Swapping side chains on a nanobody against a DUF2283 protein

The target is a DUF2283 domain-containing protein from Bacillaceae, possibly just one domain of it.

Target sequence: MIKRIEFNKEVKIGYIQVIKEIKAGMVHETDELKVNPYINLDLDKDNRIIGLEIFRDEANALKNASSKDNFYLKRDNMYSLRLNDNEVASRYSYLGLEFCFSEENHRGFIGFDILDISKYPEKTL

Starting nanobody, numbered sequentially along the chain like the target: QVQLVESGGGLVQAEGSLRLSCLVSGDIFSLATVGWYRQAPGKQREFVARISFPGLISYADSVRGRFTISKDNSKKTLYLQMGSLQPEDTAVYYCRLQSGDNYWGQGTQVTVSS

Modelled complex:
Amino acid sequence: MIKRIEFNKEVKIGYIQVIKEIKAGMVHETDELKVNPYINLDLDKDNRIIGLEIFRDEANALKNASSKDNFYLKRDNMYSLRLNDNEVASRYSYLGLEFCFSEENHRGFIGFDILDISKYPEKTL
Amino acid sequence: QVQLVESGGGLVQAEGSLRLSCLVSGDIFSLATVGWYRQAPGKQREFVARISFPGLISYADSVRGRFTISKDNSKKTLYLQMGSLQPEDTAVYYCRLQSGDNYWGQGTQVTVSS
Repeated sequence: MIKRIEFNKEVKIGYIQVIKEIKAGMVHETDELKVNPYINLDLDKDNRIIGLEIFRDEANALKNASSKDNFYLKRDNMYSLRLNDNEVASRYSYLGLEFCFSEENHRGFIGFDILDISKYPEKTL
Repeated sequence: QVQLVESGGGLVQAEGSLRLSCLVSGDIFSLATVGWYRQAPGKQREFVARISFPGLISYADSVRGRFTISKDNSKKTLYLQMGSLQPEDTAVYYCRLQSGDNYWGQGTQVTVSS
């Protein structure tokens, strides 16, 4: 019963399913995003980022977000998630995603772009 | 304020079983991400199993199919049922709780003899 986006403000934790369904056993490793320690990456056996666990003030980006049928915006050869309308001030690319932040220091998480569509097949998004 | 106390470790023969428990003080237990990590001598602490905040269960490849993580919110207790134990499972096992902050237990030793 896991929604595409989960958020609890009391414990300041949020979760984003990058792929549309994460089944039991799919997460093989959890890493910290190097530039932002409040974003954890759930990785599958092929080093795909399948889930994001977000802590503290960064989790507030998920406060008003909801799961929806058209979760990603498709543009040319990429898929984008934006949790708000803030301007992108910094970016960081890792494992086929490009994380977007509203502040120059990789803080103020606003979403990401899926740049490597061969690594992230559309049918799984 | 949040304290984690592991128990259930010990010496067991290969192919044996153990059940670890982690008692957590604090009402956030049911809402937080909880998990087990382990550290063998001379190695870095490694992920074993987690129940993520939204209820997603995950396992490291090395324990998949042999270990089962579960929790009981009413008892504020996290469990790790370890089966088919091998000497390479020998380590100190740590309970972890993640909310806005990280909390670790003191660890419980598991030793698997051949």

Every structure and binding outcome here is a model's prediction, and none has been measured in an experiment.

What does F53L do to the nanobody's CDR2 loop? This candidate is predicted to bind far more weakly than the start. The binder's F53 lies against target residues E6, F7, N8 and I13, and with leucine there the model cannot place the nanobody reliably. A flat aromatic ring probably covers this patch in a way that a smaller, branched side chain cannot.

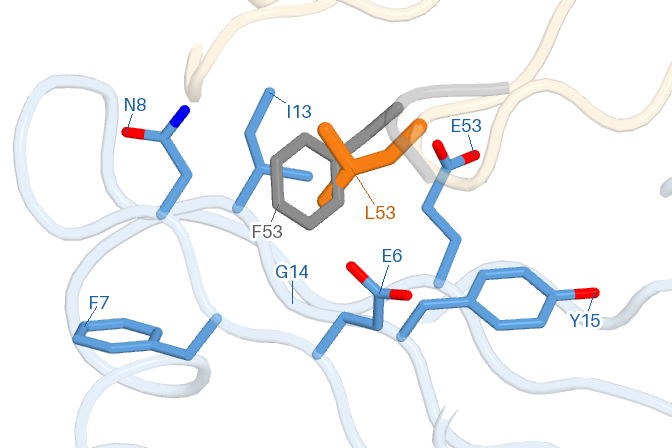
F53L beside target E6, F7, N8, I13, G14, Y15 and E53, with the old side chain gray, the new one orange and the target's residues blue. These views use one predicted model apiece and draw its polar contacts as dashes; the discussion ignores those that don't recur across predictions.

How about S58K+D101N, in CDR2 and CDR3? The pair ranks far lower, and its docking is uncertain. The binder's S58 touches target V27, while D101 forms a salt bridge with target R56. Lysine puts a long, charged chain beside a hydrophobic residue, and asparagine removes the charge needed for the bridge. Either could be responsible.

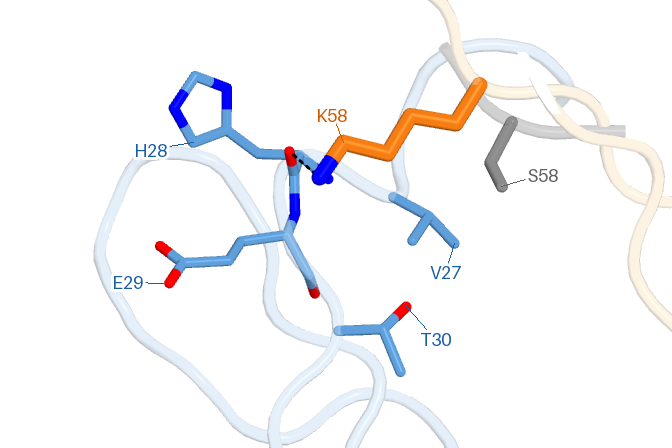
S58K with target V27, H28, E29 and T30.

What happens with L31A+F53I? The model finds this candidate less likely to bind and settles on no clear arrangement. Alanine shortens the CDR1 leucine that rests against target V11, and isoleucine replaces the ring beside target I13. Both give up hydrophobic surface, though their effects cannot be separated.

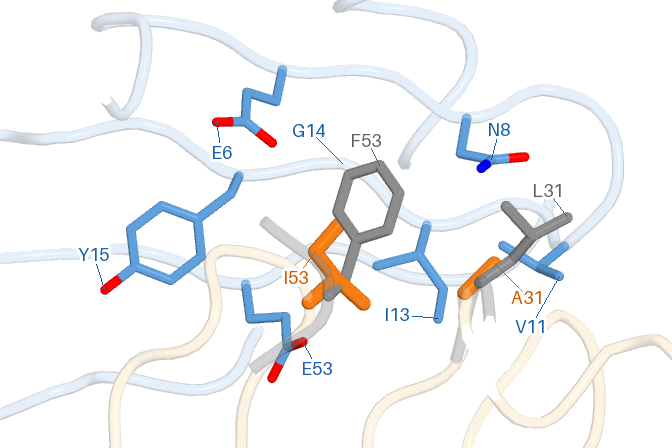
L31A+F53I with target E6, N8, V11, I13, G14, Y15 and E53.

Where does G100S, in CDR3, leave the design? It is predicted to bind more tightly and becomes the running best. The glycine's backbone hydrogen-bonds to the backbone of target V11 and to target R56. Serine keeps those bonds and adds contact with target K12. The gain may come from that extra surface, or from steadying a loop that glycine leaves flexible.

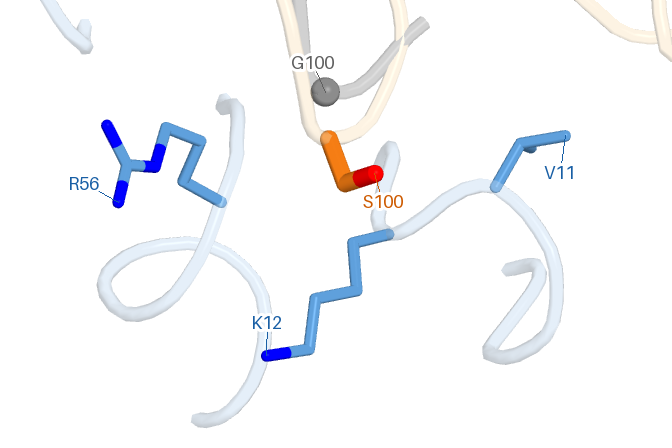
G100S with target V11, K12 and R56.

Does S58V change anything? It ranks about level with the running best and is not kept. Valine touches target V27 just as serine does. Elsewhere, the binder's framework residue F47 meets target T30, and its R50 gains a salt bridge with target D42, but these additions bring no clear advantage.

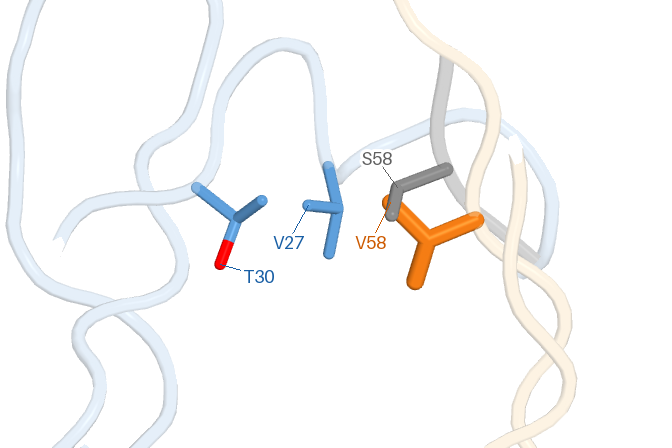
S58V with target V27 and T30.

What does the hydroxyl added by F53Y do? The candidate ranks lower. Tyrosine retains contact with target E6, N8 and I13, along with a backbone hydrogen bond to the target's E53, but loses target F7. The hydroxyl finds no hydrogen-bond partner on the target, which suggests that it adds bulk and polarity with nothing in return.

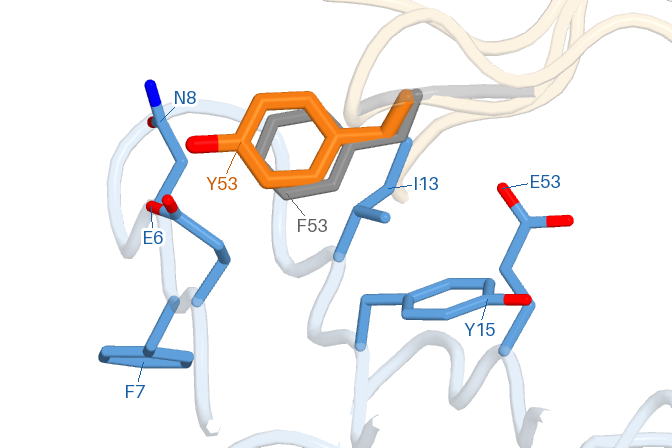
F53Y with target E6, F7, N8, I13, Y15 and E53.

And L56V, further along CDR2? Predicted binding is weaker. Leucine reaches a hydrophobic cluster made of target I2, Y15 and I22, whereas valine reaches only Y15. The two side chains are similarly greasy, so the missing length is the likely cause.

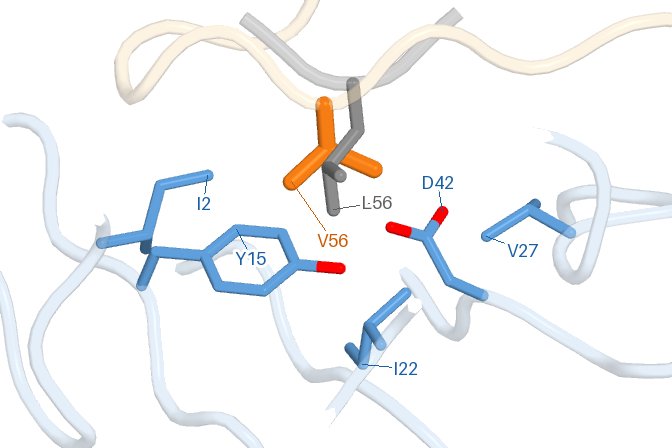
L56V with target I2, Y15, I22, V27 and D42.

How does P54V+S99G fare? It is more likely to bind, by the model, and both swaps join G100S in the running best. In CDR2, valine keeps proline's contacts with target I2 and Y15 and also meets E6. In CDR3, serine rests against target V11, while glycine only grazes V11, I13, F55 and R56.

Other binder residues shift too. F53 gains target Y15, L56 gains V27, and S58 hydrogen-bonds to T30, although F53 loses its backbone bond to target E53 and R64 loses its bond to the V27 backbone. Replacing a rigid proline and introducing a flexible glycine may let the loops settle better, but neither swap can be credited alone.

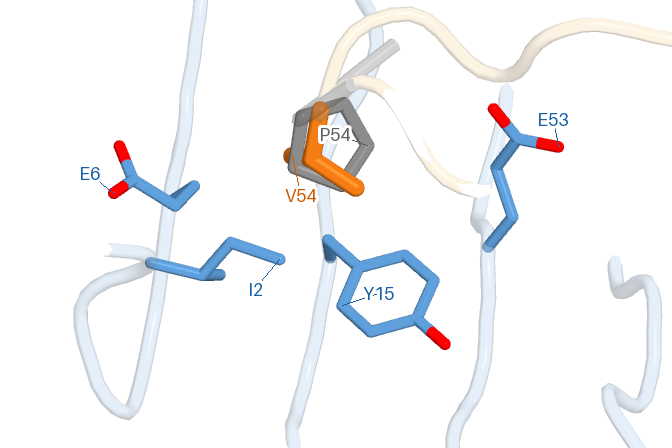
P54V with target I2, E6, Y15 and E53.

What comes of L31F+F53L, which adds a ring to CDR1 and takes one from CDR2? It ranks far below the running best, with no dependable placement on the target. The binder's L31 had been touching target E10 and V11, and its F53 had covered E6, I13, G14 and Y15. Since F53L was very costly alone, it could explain this result, leaving the effect of L31F unknown.

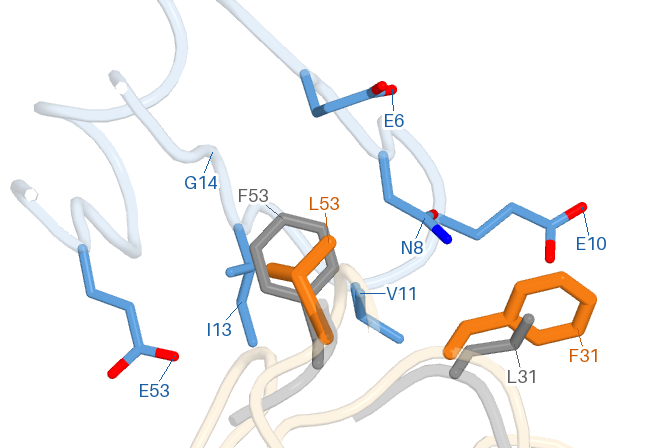
L31F+F53L with target E6, N8, E10, V11, I13, G14 and E53.

What about R50H+G99M? The model predicts much weaker binding. In CDR2, histidine still touches target T30 but loses arginine's salt bridge with target E53, as expected of a shorter, mostly uncharged side chain. In CDR3, methionine only brushes the target residues that glycine did, plus K12. The lost bridge is a plausible cause, though the bulkier methionine may contribute.

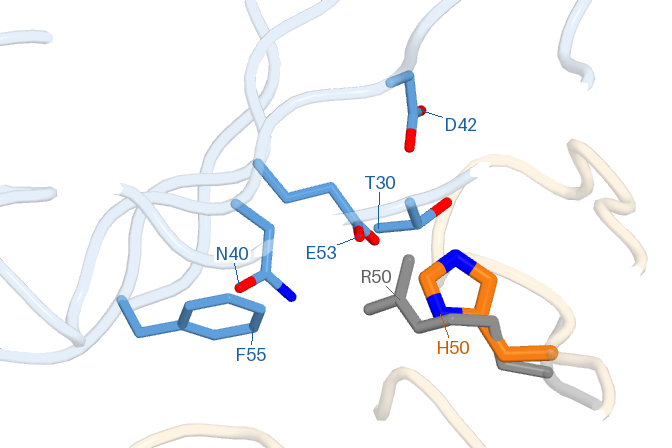
R50H with target T30, N40, D42, E53 and F55.

What is the effect of S52A, in CDR2? The candidate ranks higher and takes over as the running best. Serine and alanine alike make only glancing contact with target E53. Next door, the binder's F53 regains its backbone hydrogen bond to that glutamate, while R50 stops resting against target T30. The swapped residue's own contacts do not explain the gain, which may reflect a subtle change in loop shape.

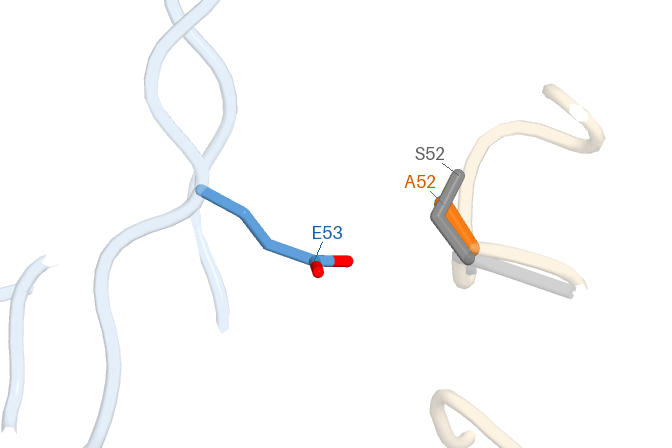
S52A with target E53.

How does S100R compare? Predicted binding is essentially unchanged, so serine stays. Arginine preserves the backbone bonds to target V11 and R56, lies along V11 and K12, and adds hydrogen bonds to the backbone of target K9 and E10. It also brings a positive charge close to the positive K12, and that repulsion may cancel the benefit.

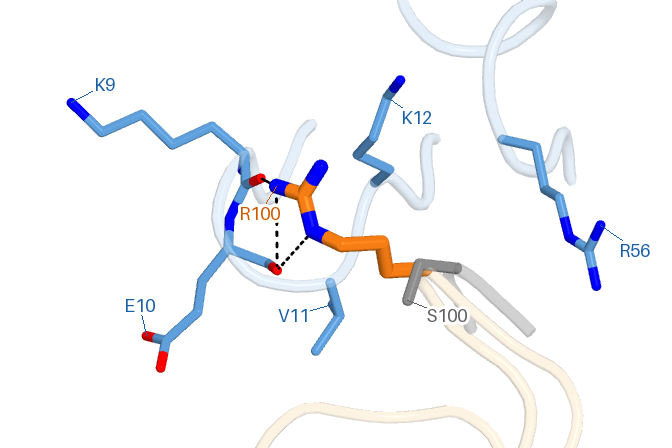
S100R with target K9, E10, V11, K12 and R56.

What does A32W do in CDR1? It ranks about the same and is not carried forward. Alanine scarcely reaches target V11 and I13, while tryptophan sits firmly against V11, and the binder's F47 picks up target T30. However, binder residues I28, L31 and F53 lose target V11, E10 and N8, respectively. The big ring seems to trade one set of contacts for another.

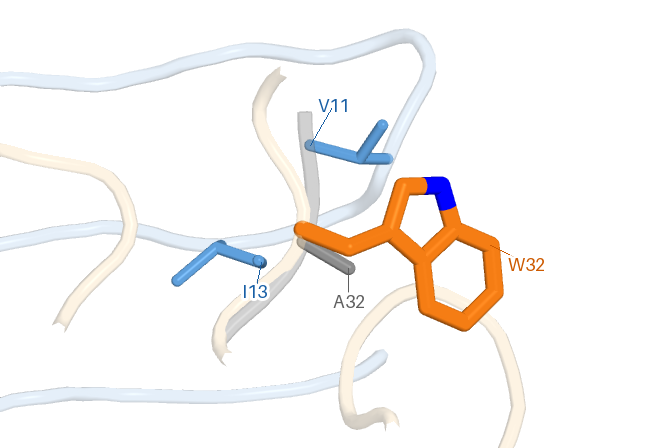
A32W with target V11 and I13.

Does V54L make a difference? It is far less likely to bind, by the model. Leucine touches the same target residues as valine: I2, E6 and Y15. Elsewhere, the binder's R50 regains contact with target T30, and its framework D61 ends up near the similarly negative target E29. These changes hardly account for so large a drop, but the longer side chain may fit poorly and nudge the nanobody out of position.

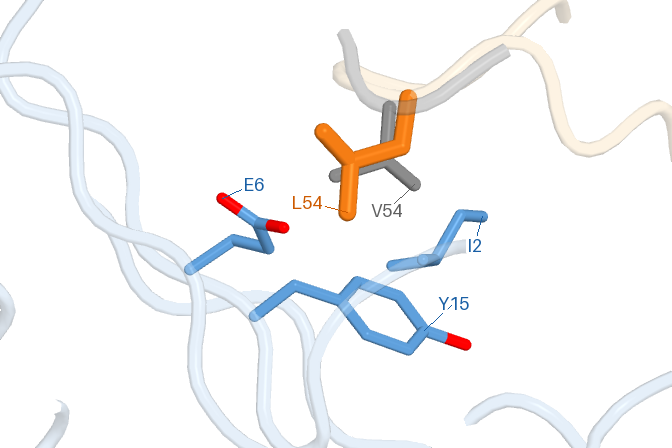
V54L with target I2, E6 and Y15.

How does the model treat A32K+R96H? It ranks the pair far lower and cannot dock the nanobody with confidence. Lysine introduces a charge near the hydrophobic target residues V11 and I13. Histidine replaces a CDR3 arginine that forms a salt bridge with target E32. Both changes are plausible liabilities, and this candidate cannot tell them apart.

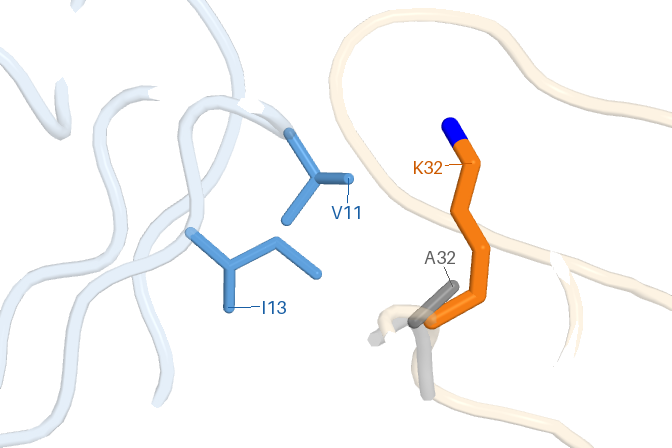
A32K with target V11 and I13.

And F53L+S100E? Binding is predicted to be much weaker. Leucine holds on to target I13 alone, giving up E6, N8, G14, Y15 and the backbone bond to target E53. Glutamate keeps the backbone bonds at binder position 100 but loses contact with target K12, despite their opposite charges. The binder's I28 and L31 also lose target V11 and E10, respectively, while F47 gains T30. The shrunken footprint at position 53 fits the earlier F53L results, though S100E may share the blame.

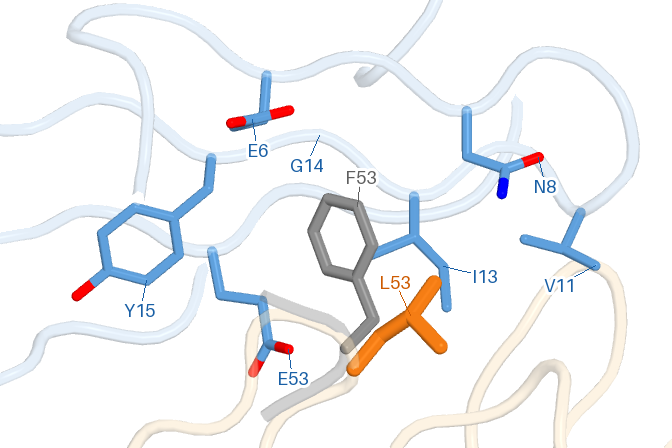
F53L with target E6, N8, V11, I13, G14, Y15 and E53.

What happens with A32L+S58V? This candidate is predicted to bind more tightly and becomes the running best. Leucine makes solid contact with target V11, which alanine only skimmed. Valine gives up serine's hydrogen bond to target T30 but lies along the whole stretch from V27 to T30. The binder's F47 gains target T30 and its S100 gains V11, while L31 loses E10, and F53 loses N8 and its backbone bond to target E53.

Broader hydrophobic contact probably outweighs those losses. S58V alone made no difference on an earlier design, but its surroundings have since changed, so the credit stays with the pair.

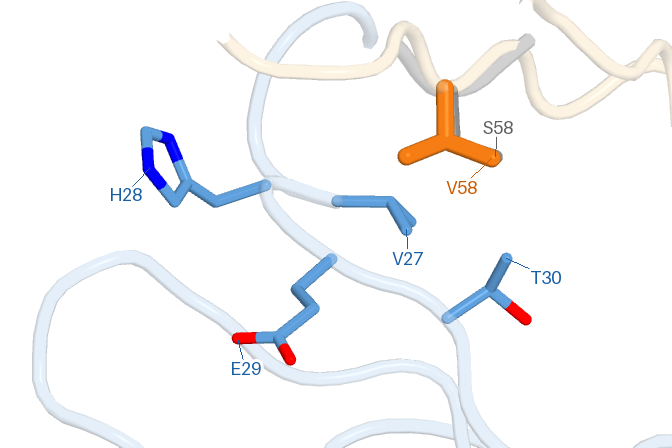
S58V with target V27, H28, E29 and T30.

The best design overall carries A32L+S52A+P54V+S58V+S99G+G100S. It ranks far higher than the start, and the model is confident about its interface.

Final sequence: QVQLVESGGGLVQAEGSLRLSCLVSGDIFSLLTVGWYRQAPGKQREFVARIAFVGLIVYADSVRGRFTISKDNSKKTLYLQMGSLQPEDTAVYYCRLQGSDNYWGQGTQVTVSS

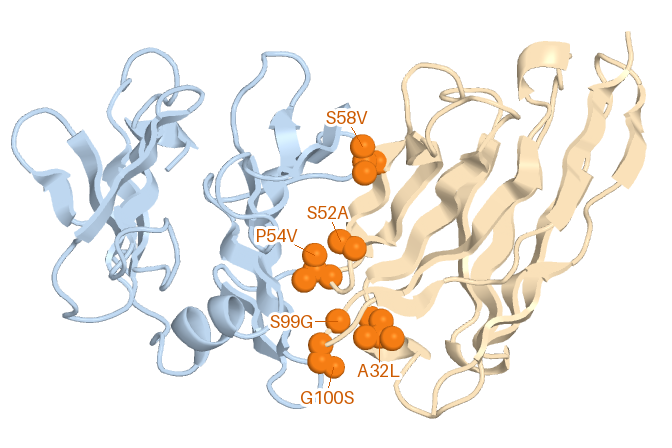
The whole final complex, with the target pale blue, the binder pale orange and the side chains that differ from the start as orange spheres.

For this target, the predictions favor a closely fitted, hydrophobic CDR2. Binder position 53 wants phenylalanine over target E6 and I13 to Y15. Position 54 suits valine beside target I2 and Y15, and position 56 needs leucine's reach to target I2 and I22. Alanine is preferred to serine at 52, and valine at 58 fits along target V27 to T30. Among these greasy contacts sits a polar center, where the binder's R50 pairs with target D42 and E53, and its T33 hydrogen-bonds to that same glutamate.

The predictions also favor surrounding target V11 with the binder's I28, L31 and L32. In CDR3, Q98 meets target F55, glycine is accepted at 99, and serine at 100 bonds through its backbone to target V11 and R56. Binder framework residues help as well, with F47 against target T30 and both D61 and R64 at target H28.

The clearest things to avoid, by the model, are leucine or tyrosine at binder position 53, lengthening 54 to leucine and shortening 56 to valine. Lysine at 32 or 58 and the removal of salt bridges look risky too, though those were only tried in combination. Extra bulk offers no predicted gain in itself, as tryptophan at 32 and arginine at 100 show.